# Reading the surface of BolA with a nanobody

A phenylalanine on a β-strand is the landmark of this site on the cell division protein BolA, from Pseudomonadota. Around it lie a tryptophan, a valine, some accessible strand backbone and the polar face of a helix. The binder is a nanobody of 126 residues. Every structure and every effect on binding described here comes from computation rather than measurement.

Target sequence: MSVQSTIENKLNEALKPAFLEVVNESHQHAGHAHGSTDSHFKAVIVSSAFDGVGMVARHQHVYKILAEMMNNPIHALVLKTYTAEEWQKQQG

Starting nanobody: QVQLVESGGGSVQAGGSLRLSCAASGNFSSIYNFGWFRQAPGKEREGVAALNKRYGITYYADSVKGRFTVSLDNAKNTVYLQMNSLKPEDTALYYCAAGTRRGTVGVGGEPFFDYWGQGTQVTVSA

Predicted structure:
Amino acid sequence: MSVQSTIENKLNEALKPAFLEVVNESHQHAGHAHGSTDSHFKAVIVSSAFDGVGMVARHQHVYKILAEMMNNPIHALVLKTYTAEEWQKQQG
Amino acid sequence: QVQLVESGGGSVQAGGSLRLSCAASGNFSSIYNFGWFRQAPGKEREGVAALNKRYGITYYADSVKGRFTVSLDNAKNTVYLQMNSLKPEDTALYYCAAGTRRGTVGVGGEPFFDYWGQGTQVTVSA
């Protein structure tokens, strides 16, 4: 099971999102000390688990879900978190 | 372009089973997620089951978990919803949906489905 699939499984189980996309961006950091093959990820998460929750708290929650993977192998994780309402307003 | 055609609806007594089919045609390779939705009279449409094509991951609404199974036959470009232990509250118009966004879409992800069938009626009598 890939690092990306493991991230997806953990987030899907914990947050039951309406939408989840995980992107491995590690190739953009090849040649750096922390730019190995499974080191840099971006996640877009739309979930009702974020209803009434501030941005810092949302990100802390995600980091807690993925705690075992942070720094082994995940070096950087970029998060875009939304409620369903926030996602719809963004679409126009 | 993707077209979806549902079939397999009908009337059944409580405790019975039905299998819905959703034939997908057109650009099948563009589809990442399938979903089944239902709308009962006077109610809003709700997600029932969802399936991610790449990983085979499935999601179910709590009200149907353990009774309904979504599956995909890639060779036939057909998504199924097996409905067992049917209850009167399962009576609804059932829609098949397909989404073209990368990622996974859960049962609450109605806005992430781009293509919809016309629906097939399921009626469960007491």
């Amino acid at each position: 099971m890939s690092v990306q699939s493991t991230i997806e499984n953990k987030l899907n189980e914990a947050l039951k999102p309406a939408f989840l996309e995980v992107v491995n961006e590690s190739h953009q950091h090849a040649g750096h000390a922390h730019g190995s093959t499974d080191s840099h990820f971006k996640a877009v998460i739309v979930s009702s688990a974020f209803d009434g929750v501030g941005m810092v708290a949302r990100h802390q929650h995600v980091y807690k879900i993925l705690a075992e993977m942070m720094n082994n192998p995940i070096h950087a994780l970029v998060l875009k978190t939304y409620t369903a309402e926030e996602w719809q307003k963004q679409q126009g | 372009q993707v077209q979806l055609v549902e079939s397999g609806g009908g009337s059944v007594q409580a405790g019975g089973s039905l299998r819905l089919s959703c034939a997908a045609s057109g650009n099948f390779s563009s589809i990442y997620n399938f979903g089944w939705f239902r709308q009962a009279p006077g109610k809003e449409r709700e997600g029932v089951a969802a399936l991610n094509k790449r990983y085979g991951i499935t999601y179910y609404a709590d009200s149907v978990k353990g009774r309904f199974t979504v599956s995909l036959d890639n060779a036939k470009n057909t998504v199924y919803l097996q409905m067992n232990s049917l209850k009167p509250e399962d009576t609804a118009l059932y829609y098949c949906a397909a989404g073209t966004r990368r990622g996974t879409v859960g049962v609450g992800g109605e806005p992430f489905f781009d293509y919809w069938g016309q629906g097939t009626q399921v009626t469960v009598s007491a």

Residues are numbered sequentially along each chain, not by an antibody convention. At the start, the binder's CDR3 loop forms backbone hydrogen bonds from T104 to the target's L20 and from G106 to its A18. The binder's V105 and F112 rest against the target's phenylalanine, F19. From CDR2, Y55 and Y59 reach E8 and N12 on the target's helix.

Each variant is built on, and compared with, the best design so far, called the template. Substitutions are always in the binder.

## 1. G103K+T104N+G108Y

In CDR3, G103 grazes the target's F19, L20 and E21, T104 hydrogen-bonds to N12 and the L20 backbone, and G108 brushes A18. Assume G103K+T104N+G108Y were introduced. Is binding predicted to drop?

Yes, it is predicted to drop steeply, and no reliable pose emerges. Replacing two glycines may crowd the loop or restrict its bends, but the three effects cannot be separated.

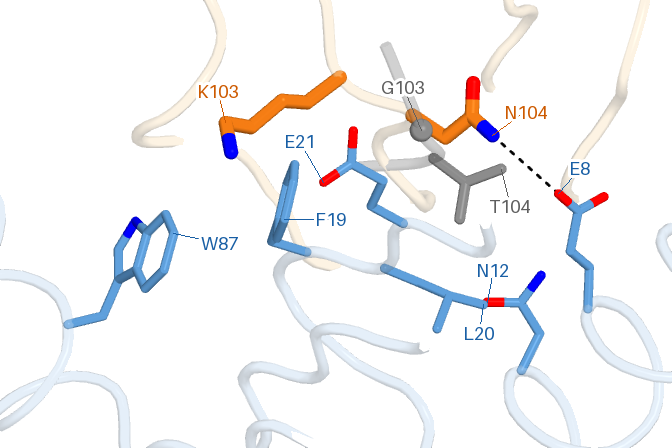
T104N and G103K near the target's N12, F19, L20 and E21, with old side chains in gray, new ones in orange and target residues in blue. Throughout, dashed lines are the polar contacts of just the one model drawn; some don't hold up in repeat predictions, and the text doesn't count them.

## 2. T104V+F112S

The binder's T104 bonds to the target's N12 and L20, while F112, also in CDR3, nestles against F19, V46 and W87. What happens to affinity when T104V+F112S is introduced?

Predicted affinity falls sharply, and the binder's placement becomes uncertain. Valine keeps threonine's shape without its hydroxyl, while serine gives up a whole aromatic ring. Leaving the target's hydrophobic patch uncovered is a plausible cost, though neither change is tested alone.

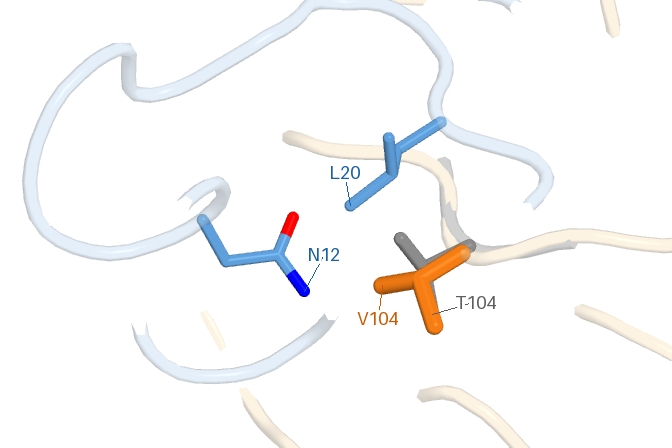
T104V, overlaid on the template's pose, beside the target's N12 and L20.

## 3. R101Q+R102N+T104M

Two CDR3 arginines skim the target, R101 at F19, W87 and Q91, and R102 at F19 and E21. T104 holds its bonds to N12 and L20. Does the R101Q+R102N+T104M variant bind more tightly than the template?

No; modelled binding is much weaker, with no dependable pose. Two positive charges vanish near the acidic E21 and a compact residue becomes long and flexible. Either could matter.

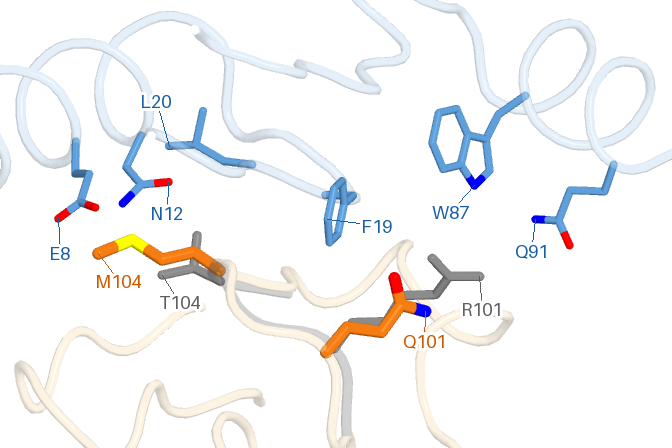
T104M and R101Q with the target's N12, F19, L20, W87 and Q91.

## 4. I57L+R101L+F112Y

I57, in CDR2, just reaches the target's N9. R101 lightly meets F19, W87 and Q91, and F112 lies on F19, V46 and W87. Is the I57L+R101L+F112Y variant worse at binding than the template?

Yes, it is predicted to be far worse, and the complex cannot be modelled with confidence. Tyrosine's hydroxyl might be unwelcome in a hydrophobic patch, but the two new leucines leave the cause open.

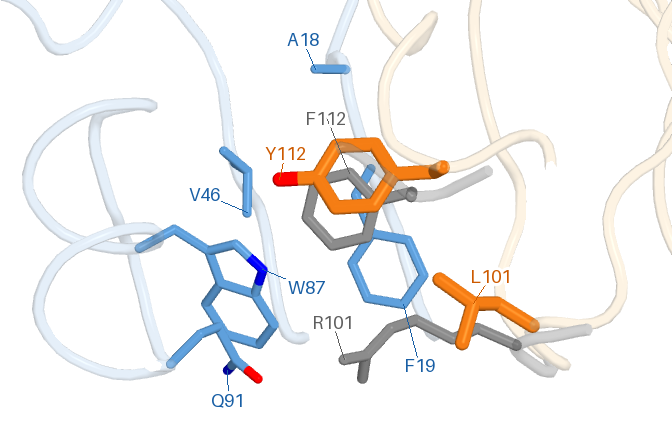
F112Y and R101L with the target's F19, V46, W87 and Q91.

## 5. G109I

G109, in CDR3, makes only glancing contact with the target's A18. Can the G109I variant out-bind the template?

No, it falls far short in the prediction and finds no convincing pose. Here a single substitution is responsible. Glycine can adopt backbone angles that branched isoleucine cannot, so the loop may need this residue for its shape, or simply lack room for a side chain.

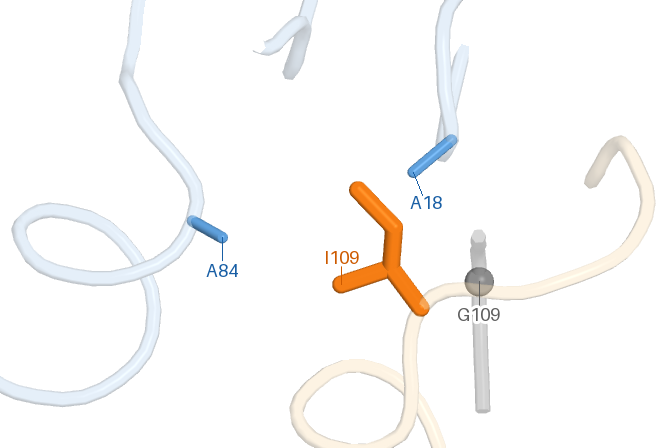
G109I near the target's A18 and A84.

## 6. R101Y+G103E

R101 sits at the fringe of the target's F19, W87 and Q91, and G103 skirts F19, L20 and E21. Does R101Y+G103E leave binding intact?

No, it is expected to impair binding severely, and the docking is unreliable. The pair removes a positive charge and adds a negative one near the target's E21. Repulsion is possible, but lysine at 103 also belongs to a losing variant, so losing glycine may matter more.

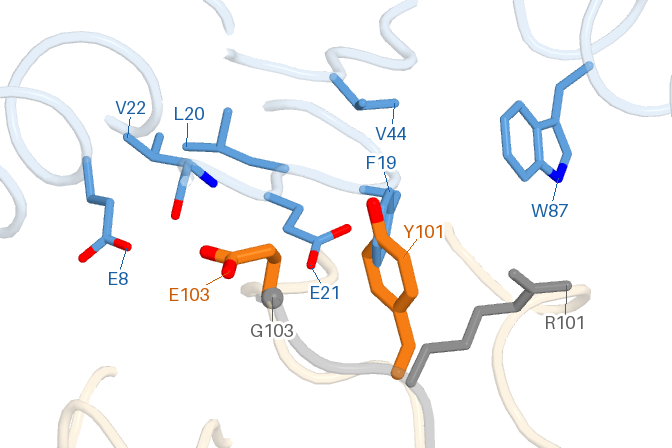
G103E and R101Y, overlaid on the template's pose, with the target's F19, L20, E21 and W87.

## 7. G103S

The binder's G103 has only faint contact with the target strand from F19 to E21. Assume G103S alone were introduced. Is binding predicted to drop?

Yes, by a wide margin, and no trustworthy pose remains. Even a small, neutral side chain is costly. The position adjoins T104 and its backbone bond to L20, so glycine probably supplies the close approach or conformation that this pairing needs.

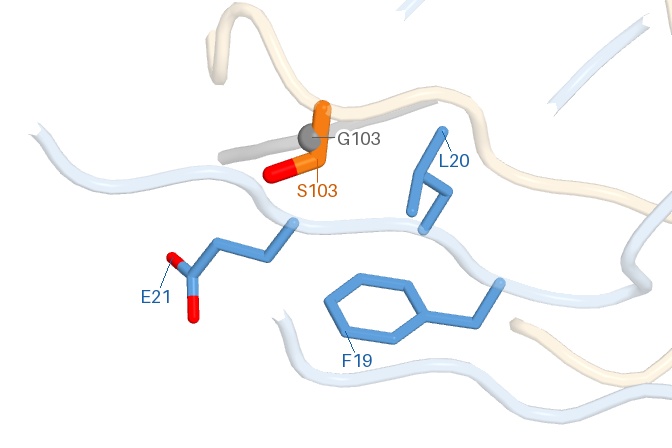
G103S beside the target's F19, L20 and E21.

## 8. I57K+F113L

I57 brushes the target's N9, while F113, in CDR3, has no lasting contact with BolA. What happens to affinity when I57K+F113L is introduced?

Predicted affinity rises, and this variant becomes the template. K57 now hydrogen-bonds to N9, whereas L113 still makes no steady contact. A long side chain ending in a hydrogen-bond donor suits the polar helix better than isoleucine does. That is the likelier explanation, although L113 could help indirectly through the loop's shape.

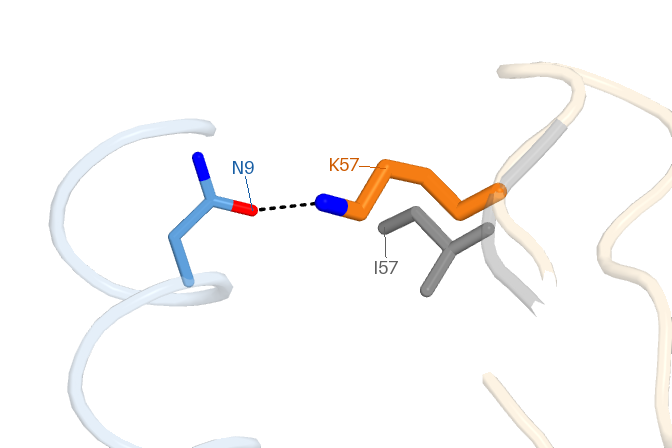
I57K beside the target's N9.

## 9. K57Q+F112I

In the new template, K57 bonds to the target's N9, and F112 covers A18, F19, V46 and W87. Does the K57Q+F112I variant bind more tightly?

No; computed binding is much weaker. Q57 loses the N9 bond and only grazes E8. I112 keeps F19, V46 and W87 but lets go of A18, while the binder's R101 settles against W87. The lost bond and the smaller hydrophobic surface may both contribute.

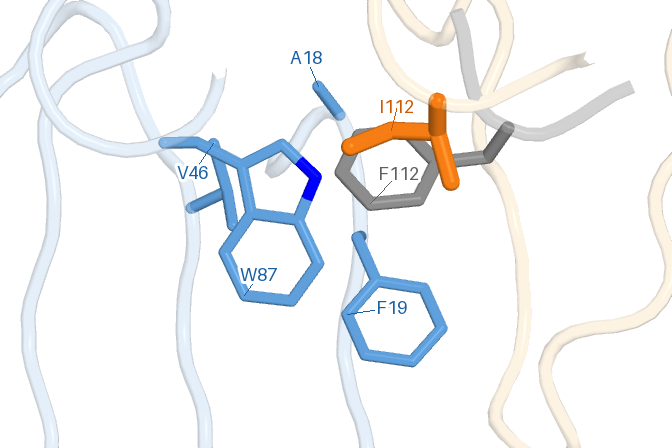
F112I among the target's A18, F19, V46 and W87.

## 10. Y59D+G103L

Y59, in CDR2, hydrogen-bonds to the target's N12, and G103 skims F19, L20 and E21. Is the Y59D+G103L variant worse at binding than the template?

Yes, far worse by prediction, with no credible pose. Aspartate may be too short to reach N12. However, serine at 103 is already enough to cause a large loss, so leucine there could explain this result without any help from position 59.

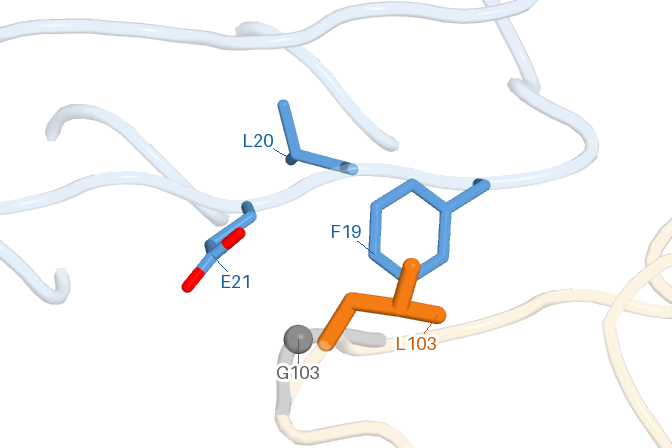
G103L, overlaid on the template's pose, beside the target's F19, L20 and E21.

## 11. T104Y+G106K+G109M

In this template, T104 and G106 make backbone hydrogen bonds with the target's L20 and A18, respectively, and G109 lightly touches A18. Can the T104Y+G106K+G109M variant out-bind it?

No, it is predicted to fall well short, and its position on the target is unresolved. Three larger side chains enter one short stretch. Given the result with G109I, losing G109 is a reasonable suspect, so little can be concluded about 104 or 106.

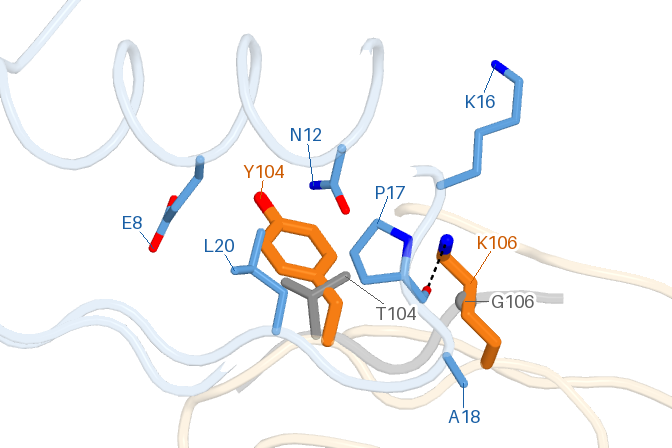
T104Y and G106K with the target's E8, N12, P17, A18 and L20.

## 12. G103V

G103 still sits lightly against the target's F19, L20 and E21. Does G103V leave binding intact?

No, modelled binding is badly impaired, and no clear pose is found. Polar serine and nonpolar valine are each costly on their own. This suggests that the difficulty lies in having a side chain here at all, whatever its chemistry.

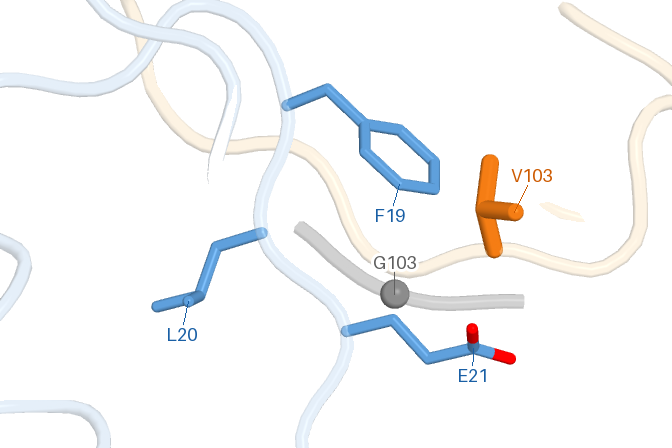
G103V beside the target's F19, L20 and E21.

## 13. Y55S

Y55, in CDR2, now makes only marginal contact with the target's Q4, S5 and E8. Assume Y55S were introduced. Is binding predicted to drop?

No, it is predicted to rise, and Y55S joins the template. S55 has no steady target contact, and the binder's K65 comes near the target's K16, a pairing of like charges. These contacts do not explain the gain. Removing a bulky, little-used ring may let the binder settle more comfortably.

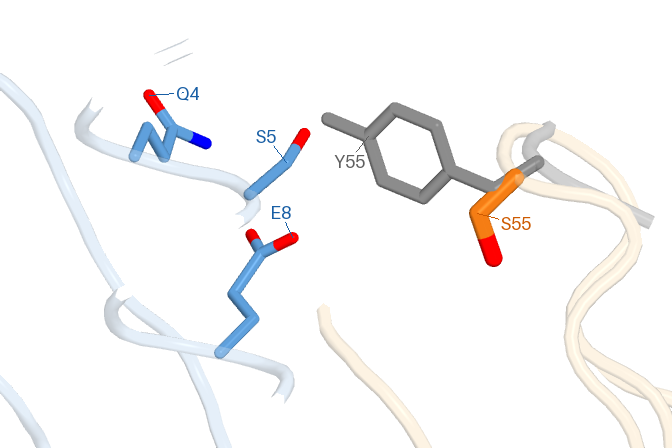
Y55S near the target's Q4, S5 and E8.

## 14. R101Q+G103S

R101 now rests against the target's F19, while G103 grazes F19, L20 and E21. What happens to affinity when R101Q+G103S is introduced?

Computed affinity falls a long way, and the pose is uncertain. Glutamine offers a shorter nonpolar stem to lay against F19, but G103S alone causes a large loss in an earlier template and may account for this one too.

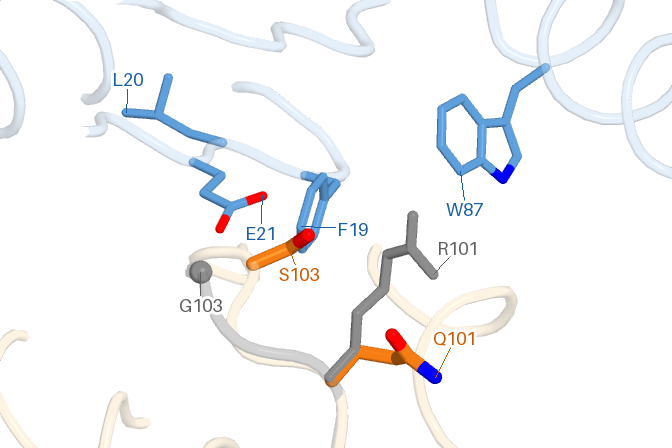
G103S and R101Q, overlaid on the template's pose, with the target's F19, L20, E21 and W87.

## 15. V105P

V105 lightly touches the target's A18 and F19, and lies between the two CDR3 residues that bond to the strand's backbone. Does the V105P variant bind more tightly than the template?

No; predicted binding is far weaker, without a reliable pose. Proline restricts the backbone and has no amide hydrogen. It probably distorts the segment that aligns 104 and 106 with the target strand.

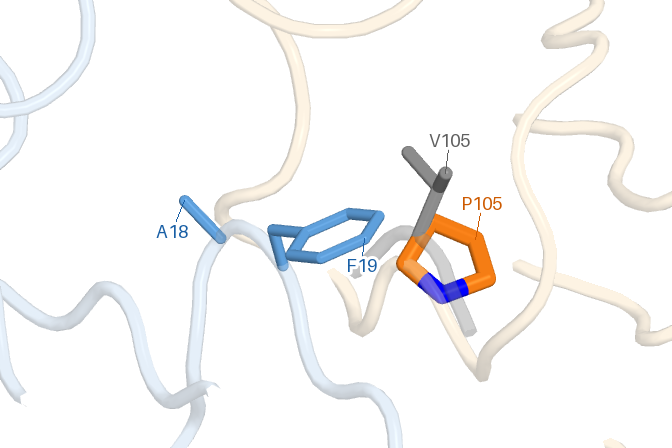
V105P beside the target's A18 and F19.

## 16. R101L+T104I+G106F

R101 leans on the target's F19, while T104 and G106 bond through their backbones to L20 and A18. Is the R101L+T104I+G106F variant worse at binding than the template?

No, it is predicted to be better, and it becomes the template. L101 keeps the contact with F19, and both backbone bonds survive. I104 adds packing against E8, and F106 spreads over N12, P17, A18, F19 and L20. Elsewhere, the binder's F112 gains contact with A18, Y59 loses its bond and packing with N12, and K65 moves away from the target's K16.

The ring of F106 seems to fill space between helix and strand that glycine leaves empty, though no substitution can be credited alone. R101L also appears in a losing variant, as do other replacements at 104 and 106, so side-chain identity and context both appear to matter.

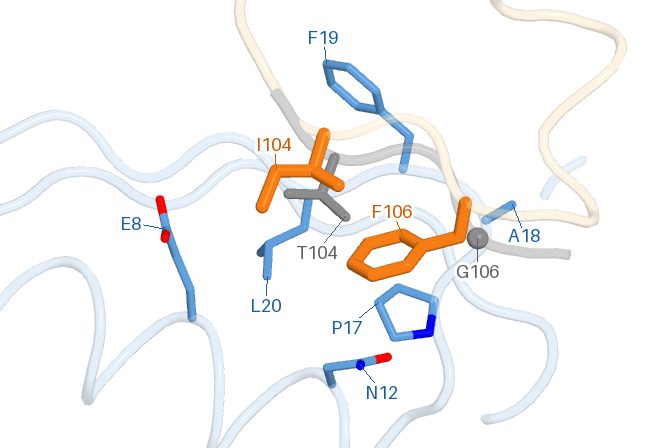
G106F and T104I with the target's E8, N12, P17, A18, F19 and L20.

## The resulting design

The best design overall carries Y55S+I57K+R101L+T104I+G106F+F113L. It is predicted to bind far better than the starting nanobody, and its interface is modelled with confidence.

Final nanobody: QVQLVESGGGSVQAGGSLRLSCAASGNFSSIYNFGWFRQAPGKEREGVAALNKRSGKTYYADSVKGRFTVSLDNAKNTVYLQMNSLKPEDTALYYCAAGTLRGIVFVGGEPFLDYWGQGTQVTVSA

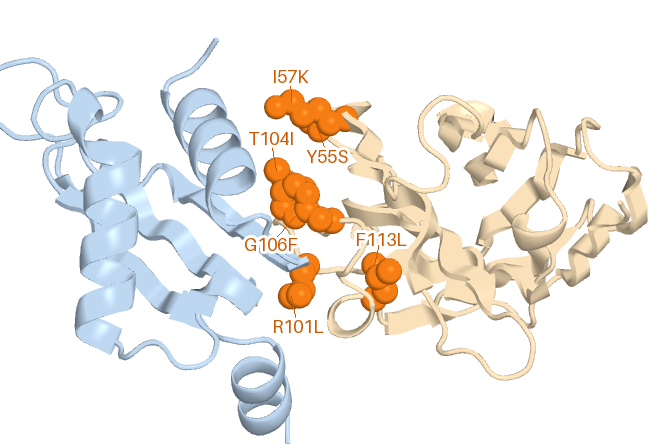
The whole final complex, with the target in pale blue, the binder in pale orange and the side chains that differ from the start as orange spheres.

## What does BolA want from a binder?

The predictions favor a CDR3 that pairs with the target's strand, with binder positions 104 and 106 making backbone hydrogen bonds to L20 and A18. They also favor hydrophobic cover around the target's F19, supplied by the binder's L101, V105, F106 and F112. Phenylalanine at 106 reaches across to N12 and P17, phenylalanine at 112 extends to V46 and W87, and isoleucine at 104 meets E8. In CDR2, they favor lysine at 57, bonding to the target's N9, and a small serine at 55.

The clearest things to avoid, on single-substitution predictions, are a side chain at 103, isoleucine at 109 and proline at 105. Every replacement of F112 also fares poorly, though always alongside other changes. The modelled interface rewards added bulk selectively, and keeps G103 and G109 as glycines despite how little they touch the target.